Mutations in a minibinder against glutathione-dependent peroxiredoxin

Target, glutathione-dependent peroxiredoxin: MPVQVGDTIPEITVKRLGEAGIEDLNIADYIADKKVVIFGTPGAFTPACAQKHLPGYVMKADQIREEGIDEIICVSVNDPFVMKHWGEVANATGKVTMMPDWDAKFVEALGLTFDASGAGLGKRSQRFMMIVDNGVIRDLQVEEKGGDVMVSSAEACALKLAN

Starting binder: NSELSEAELEALFFRIADRYIDEVLEAKGEFMLNLSKDALFEQKLRQTDIVHERAKREIGGRASEDHLRRAKNHIFNTMTDKVIELLRAR

The predicted pose of the binder on its target:
Amino acid sequence: MPVQVGDTIPEITVKRLGEAGIEDLNIADYIADKKVVIFGTPGAFTPACAQKHLPGYVMKADQIREEGIDEIICVSVNDPFVMKHWGEVANATGKVTMMPDWDAKFVEALGLTFDASGAGLGKRSQRFMMIVDNGVIRDLQVEEKGGDVMVSSAEACALKLAN
Amino acid sequence: NSELSEAELEALFFRIADRYIDEVLEAKGEFMLNLSKDALFEQKLRQTDIVHERAKREIGGRASEDHLRRAKNHIFNTMTDKVIELLRAR
Repeated sequence: MPVQVGDTIPEITVKRLGEAGIEDLNIADYIADKKVVIFGTPGAFTPACAQKHLPGYVMKADQIREEGIDEIICVSVNDPFVMKHWGEVANATGKVTMMPDWDAKFVEALGLTFDASGAGLGKRSQRFMMIVDNGVIRDLQVEEKGGDVMVSSAEACALKLAN
Repeated sequence: NSELSEAELEALFFRIADRYIDEVLEAKGEFMLNLSKDALFEQKLRQTDIVHERAKREIGGRASEDHLRRAKNHIFNTMTDKVIELLRAR
């Protein structure tokens, strides 16, 4: 069952590339006591993700933070090295936190998977955006078509926050 | 100049769509600003479809399915940015 507004973010640990190497990170602990935007993408460096979705959030990051958001988090089913490099290429440092859901366990727990095996990508995330306050989902928008960046866009997120 | 490049066709589609976006916001902008957050979101989706169909009709059979999809995304996000501008100007 996909998550819905009012649900709590699952207790899933991912791997992230830190200064001292690969580290464990529990997502629920990481966002505790914060108001965050979490957006999910089908994959690092894929067309819509790399050309519109992540760059949009990088561009709008300051505007979104002005509305009371502590952190903007990009989730993708990619390994920590790919996610770190993607963030660097997109100039995400200080704007968007790259969160590797390397084994898809986080998006599986959300019920927001997408089977991209036909494109050679395997199990991936659907394209979505959520606003999460202290671990509770306050808004959730999932793209009907994975190539669309509309209801999950940085623009849509900014409007939701601006009243 | 009967065959436009992919980029030229996209730019034309966006220019046509932008005109219809401006028409919607001129006619309905104030109304939209007085809606609840959820009603505004749904109204933007509705107006996106309307603008998309008008622009599609004007461009005729020249647009591919990929151009149609990209234009729809453009309309939604452009209208969203313009609504944010209107809210901030109040």

All structures and effects described here are model predictions, and none has been checked by experiment.

Step 1 made F76W and D81W in the starting binder. Phe76 had rested against target Met150 and Val151, while Asp81 formed a salt bridge with target Lys60 and lay near Glu155. The pair was predicted to destabilize the complex severely. No reliable binding pose emerged. Two bulky indoles may have crowded the interface, and the salt bridge was no longer possible, but neither mutation could be blamed alone.

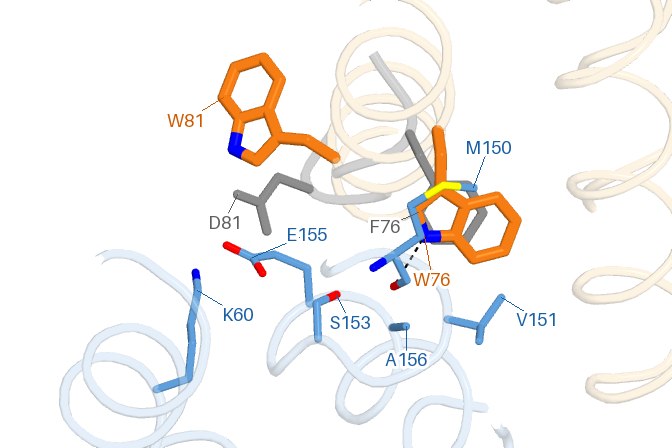
F76W and D81W near target Lys60, Met150, Val151 and Glu155, with old side chains in gray, new ones in orange and target residues in blue. Here and below, any dashes link polar atoms that lie close in one sampled model; the text goes by what most predictions agree on, which may be fewer bonds.

Step 2 tried N77H. Binder Asn77 had hydrogen-bonded to the target's Val149 backbone and Ser153, and touched Glu155. Predicted affinity was sharply reduced. Histidine kept only the Val149 bond, and binder Asn73 lost its own bond to that residue. The ring probably could not reproduce the geometry of the small amide.

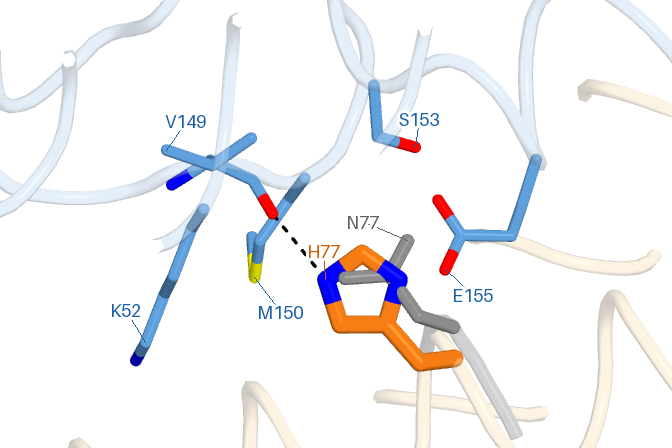
N77H beside target Val149, Ser153 and Glu155.

Step 3 combined K72Q and D81E. Binder Lys72 had lain against target Met150, and Asp81 had paired with target Lys60. The computed verdict was much weaker binding, with no dependable pose. Glutamate kept the charge, but its extra length may have upset the balance between attraction to Lys60 and repulsion from target Glu155. The loss of Lys72 could also have contributed.

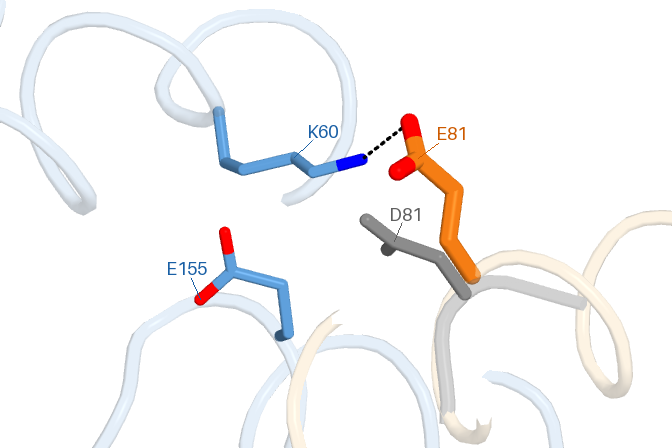
D81E with target Lys60 and Glu155.

Step 4 introduced K37R in the binder's second helix, where lysine had touched target Asn163. The mutation was predicted to stabilize the complex, and the variant became the parent. Arginine hydrogen-bonded to the backbone of target Leu159 and Ala162 and leaned on Leu159, while binder Phe41 gained contact with target Ala156. A positive group reaching the carbonyls at the end of this target helix likely helped.

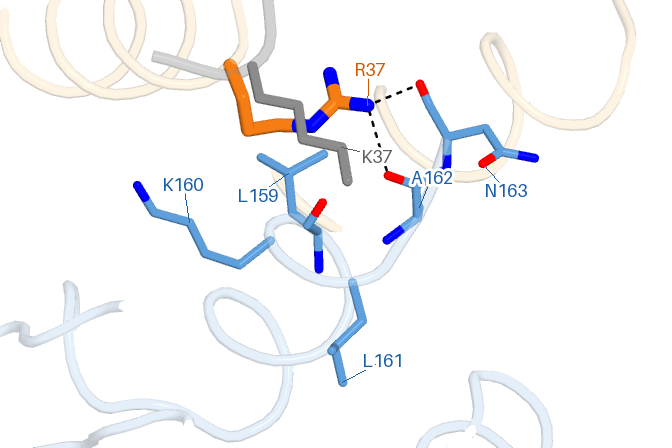
R37 from the K37R mutation, near target Leu159, Ala162 and Asn163.

Step 5 tested F76M, replacing the binder ring that lay over target Met150 and Val151. Modelled affinity fell steeply. Methionine reached the same two residues, although binder Arg69 lost a hydrogen bond to the target's Gly147 backbone and binder Asn73 lost some contact with target Asp148. The contacts hardly explained so large a drop; perhaps a flexible chain supported this loop less well than a rigid ring.

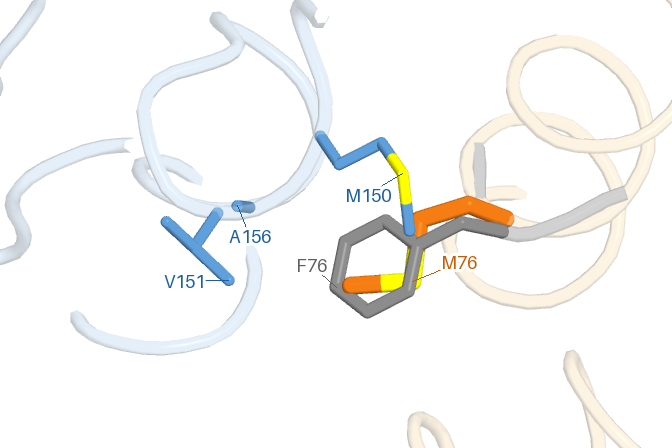
F76M against target Met150, Val151 and Ala156.

Step 6 made F41Q. In the parent, Phe41 had touched target Val151, Ala156, Leu159 and Lys160. The predicted verdict was improved binding, and the mutation was carried forward alongside K37R. Glutamine stayed against Val151 and hydrogen-bonded to target Gln141. Binder Lys72 gained a salt bridge with target Asp148, while binder Asp38 lost one with Lys160. A slimmer, polar side chain may have suited this mixed polar and greasy surface better.

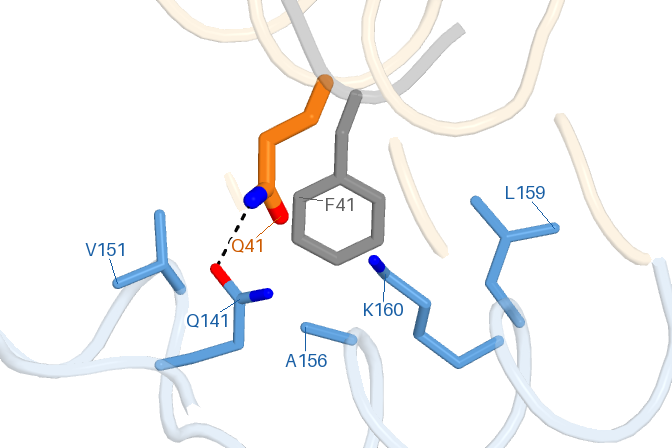
F41Q among target Gln141, Val151, Ala156, Leu159 and Lys160.

Step 7 applied N77H to the new parent, whose Asn77 bonded to the target's Val149 backbone and Ser153 and touched Lys52 and Glu155. The complex was predicted to be greatly destabilized, and no trustworthy pose was found. Together with step 2, this suggested a need for asparagine's size and bonding pattern in either background.

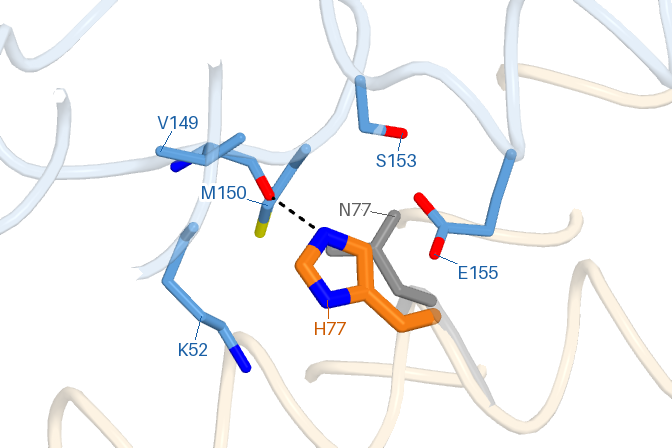
N77H near target Lys52, Val149, Ser153 and Glu155.

Step 8 tried F76Y at the binder's contact with target Met150 and Val151. Computed affinity dropped greatly, and the binder could not be placed with confidence. Tyrosine adds only a hydroxyl, which may have found neither room nor a partner. Given the methionine result as well, the site appeared to select for phenylalanine's shape along with its hydrophobicity.

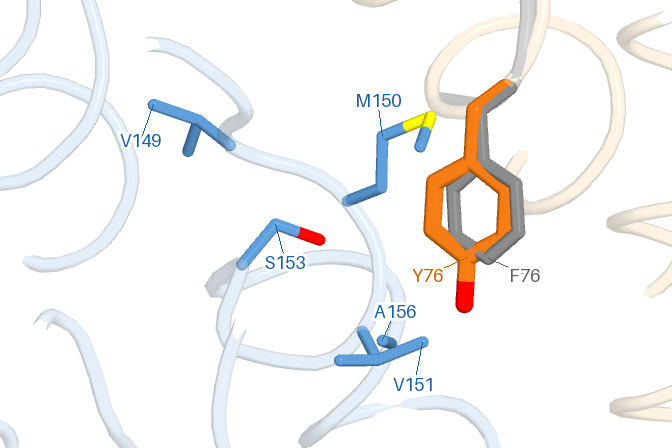
F76Y laid onto the parent's pose, near target Met150, Val151 and Ala156.

Step 9 introduced N73K. Binder Asn73 had hydrogen-bonded to the backbone of target Gly147 and Val149 and sat against Asp148. The modelled verdict was far weaker binding, without a credible pose. Although lysine might seem a good partner for Asp148, it is long and can only donate hydrogen bonds, so it probably could not replace a compact amide fitted to the loop backbone.

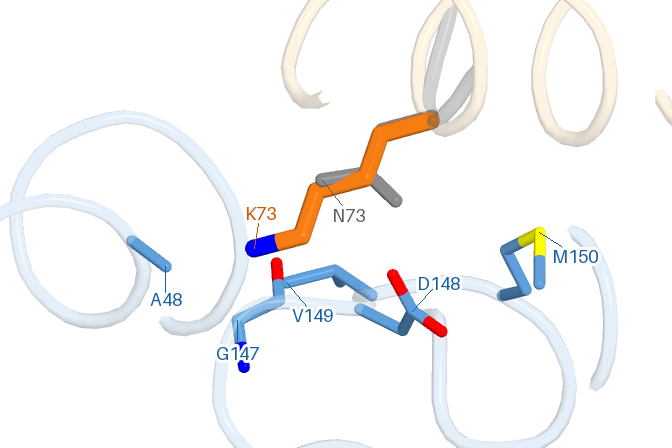
N73K laid onto the parent's pose, beside target Gly147, Asp148 and Val149.

Step 10 tested R88K near the binder's C-terminus, where arginine only grazed target Gln63. The mutation left the predicted complex about as stable as before and was not kept. Lysine made the same faint contact, consistent with a peripheral position where either positive residue would serve.

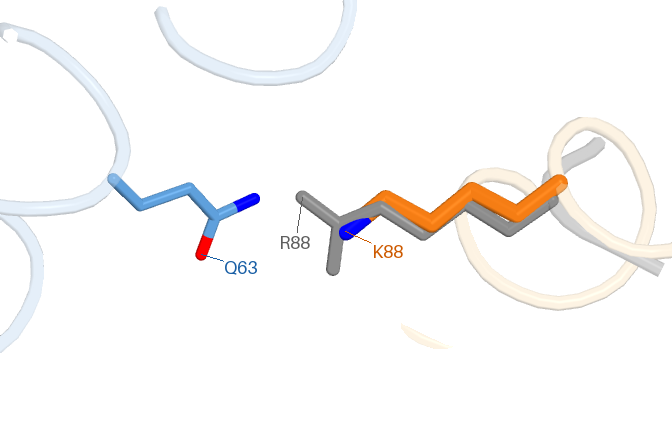
R88K near target Gln63.

Step 11 made R69Q, changing a binder residue that rested on target Gly147. Predicted affinity was essentially unchanged, and the parent stayed. Glutamine kept that contact and added hydrogen bonds to the Gly147 backbone and to target Asp148. Such bonds at an interface edge may do little more than replace bonds to water.

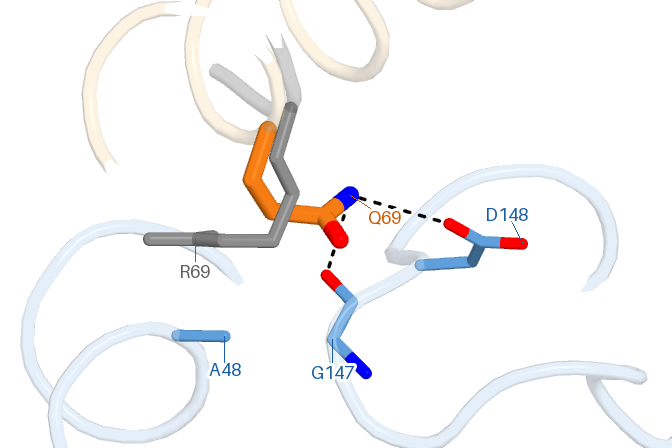
R69Q with target Gly147 and Asp148.

Step 12 combined L40I and Q41M. Binder Leu40 had brushed target Leu159 and Asn163, while Gln41 bonded to target Gln141 and touched Val151. The computed verdict was reduced binding. Ile40 skimmed only Leu159, and Met41 touched target Val151, Ala156 and Lys160 without the hydrogen bond. Binder Arg37 also lost a bond to the Asn163 backbone. The result fitted a preference for glutamine at 41, though the two mutations were not separated.

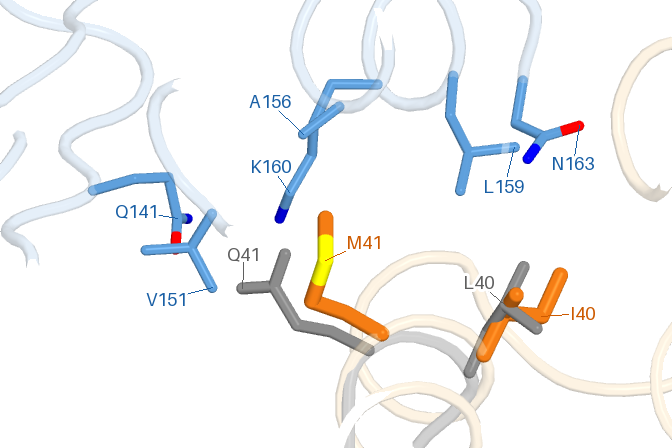
L40I and Q41M near target Gln141, Val151, Leu159, Lys160 and Asn163.

Step 13 paired R37K with K44I. In the parent, Arg37 bonded to the backbone of target Asn163, and Lys44 lay against target Leu159. The pair was predicted to stabilize the complex, and this variant became the parent. Lys37 touched target Leu159 and Ala162 and bonded to the Ala162 backbone, while Ile44 made only marginal contact with Leu159. Binder Asp38 regained its salt bridge with target Lys160 but also neared the like-charged Asp139, and binder Gln41 lost its bond to target Gln141. The second helix may have settled differently, with lysine now reaching the backbone as arginine had. The contacts did not show which mutation was responsible.

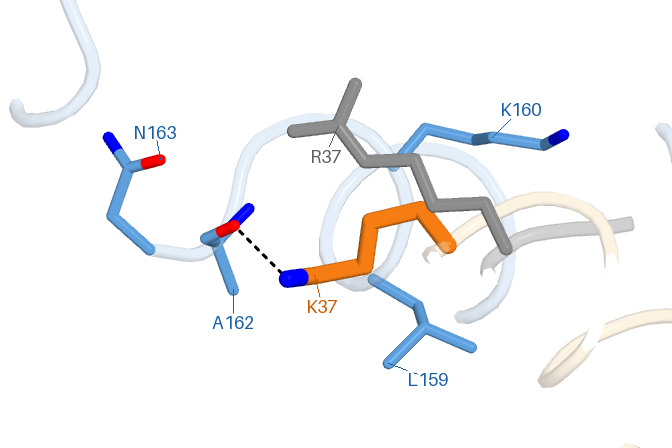
R37K near target Leu159, Ala162 and Asn163.

Step 14 tried K72F, where the binder's lysine lay along target Met150. Modelled affinity was reduced, and the mutation was dropped. Phenylalanine still touched Met150, but binder Gln41 and Leu45 lost contact with target Val151, and binder Phe76 with target Ala156. The ring may have nudged the binder away from better packing nearby.

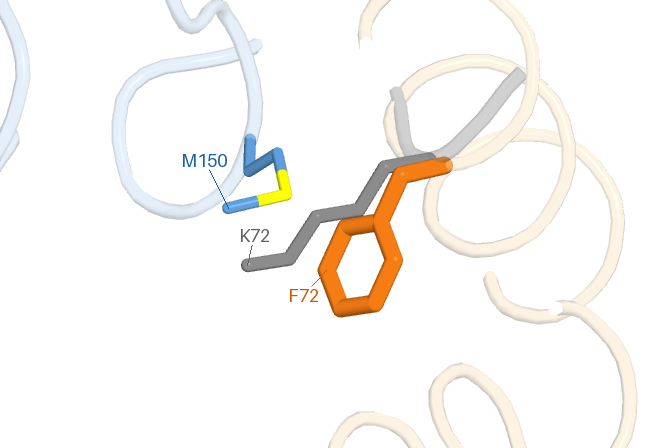
K72F against target Met150.

Step 15 introduced Q41Y, replacing the binder glutamine that touched target Val151. The predicted verdict was weaker binding, so glutamine stayed. Tyrosine contacted target Lys160 instead, binder Asp38 lost its salt bridge to that lysine, and binder Leu40 came off target Leu159. As with phenylalanine, an aromatic ring seemed to suit this position less well.

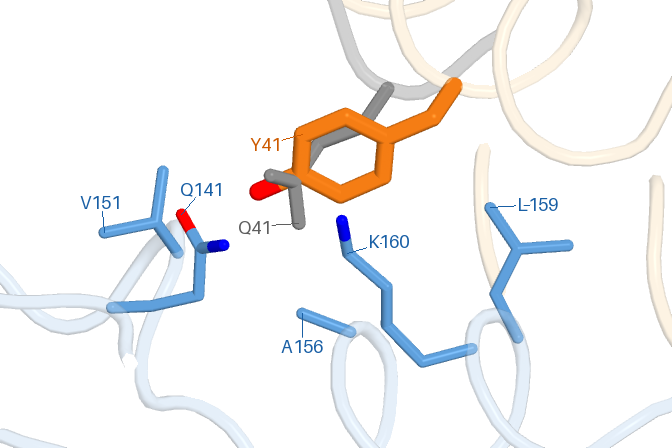
Q41Y near target Val151 and Lys160.

Step 16 tested I84H. Binder Ile84 had sat against target Ala158 and Leu159. Predicted stability of the complex was about the same, and the parent was retained. Histidine kept both contacts and added target Ala162, while binder Lys37 lost its bond to that residue's backbone. The gain and loss may have offset each other.

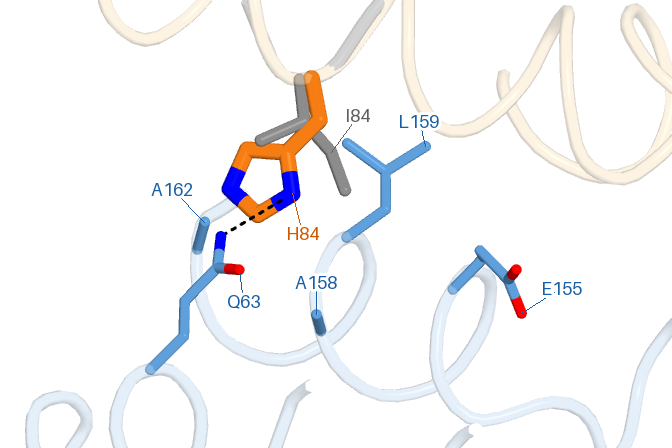
I84H with target Ala158, Leu159 and Ala162.

The best design was the variant from step 13, which had a confidently modelled interface and was predicted to bind far better than the starting binder. Since position 37 had returned to lysine, it differed from the start only by F41Q and K44I.

Final binder: NSELSEAELEALFFRIADRYIDEVLEAKGEFMLNLSKDALQEQILRQTDIVHERAKREIGGRASEDHLRRAKNHIFNTMTDKVIELLRAR

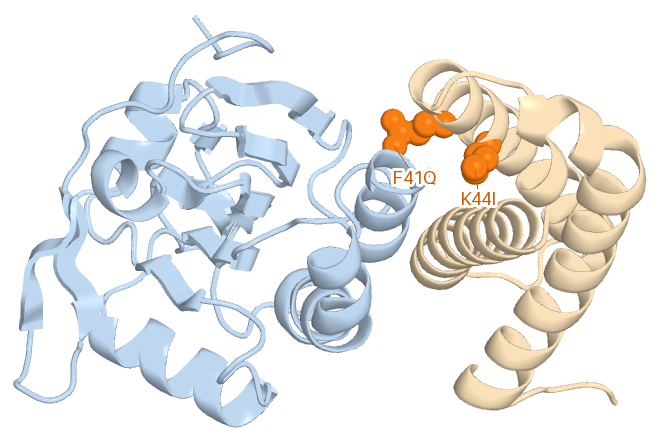
The whole final complex, with the target in pale blue, the binder in pale orange and side chains that differ from the start as orange spheres.

Overall, the predictions favored a closely fitted core on the binder's third helix: small amides at Asn73 and Asn77 to hydrogen-bond with the target loop from Gly147 to Ser153, and Phe76 over target Met150, Val151 and Ala156. Every replacement tried at these positions was strongly disfavored. Binder Asp81, paired with target Lys60, also looked worth keeping, though it was only changed alongside other mutations. Binder Leu40, Thr80 and Ile84 covered target Leu159, with histidine tolerated at 84.

On the second helix, the predictions favored glutamine at 41 beside target Val151, and a positive residue at 37 that reaches the backbone near target Ala162. Isoleucine at 44 was favored only as tested, together with lysine at 37. Binder positions 69 and 88 accepted the polar replacements tried. The changes to avoid were aromatic rings at 41 and 72, and altered side-chain shapes in the core, even those that looked conservative.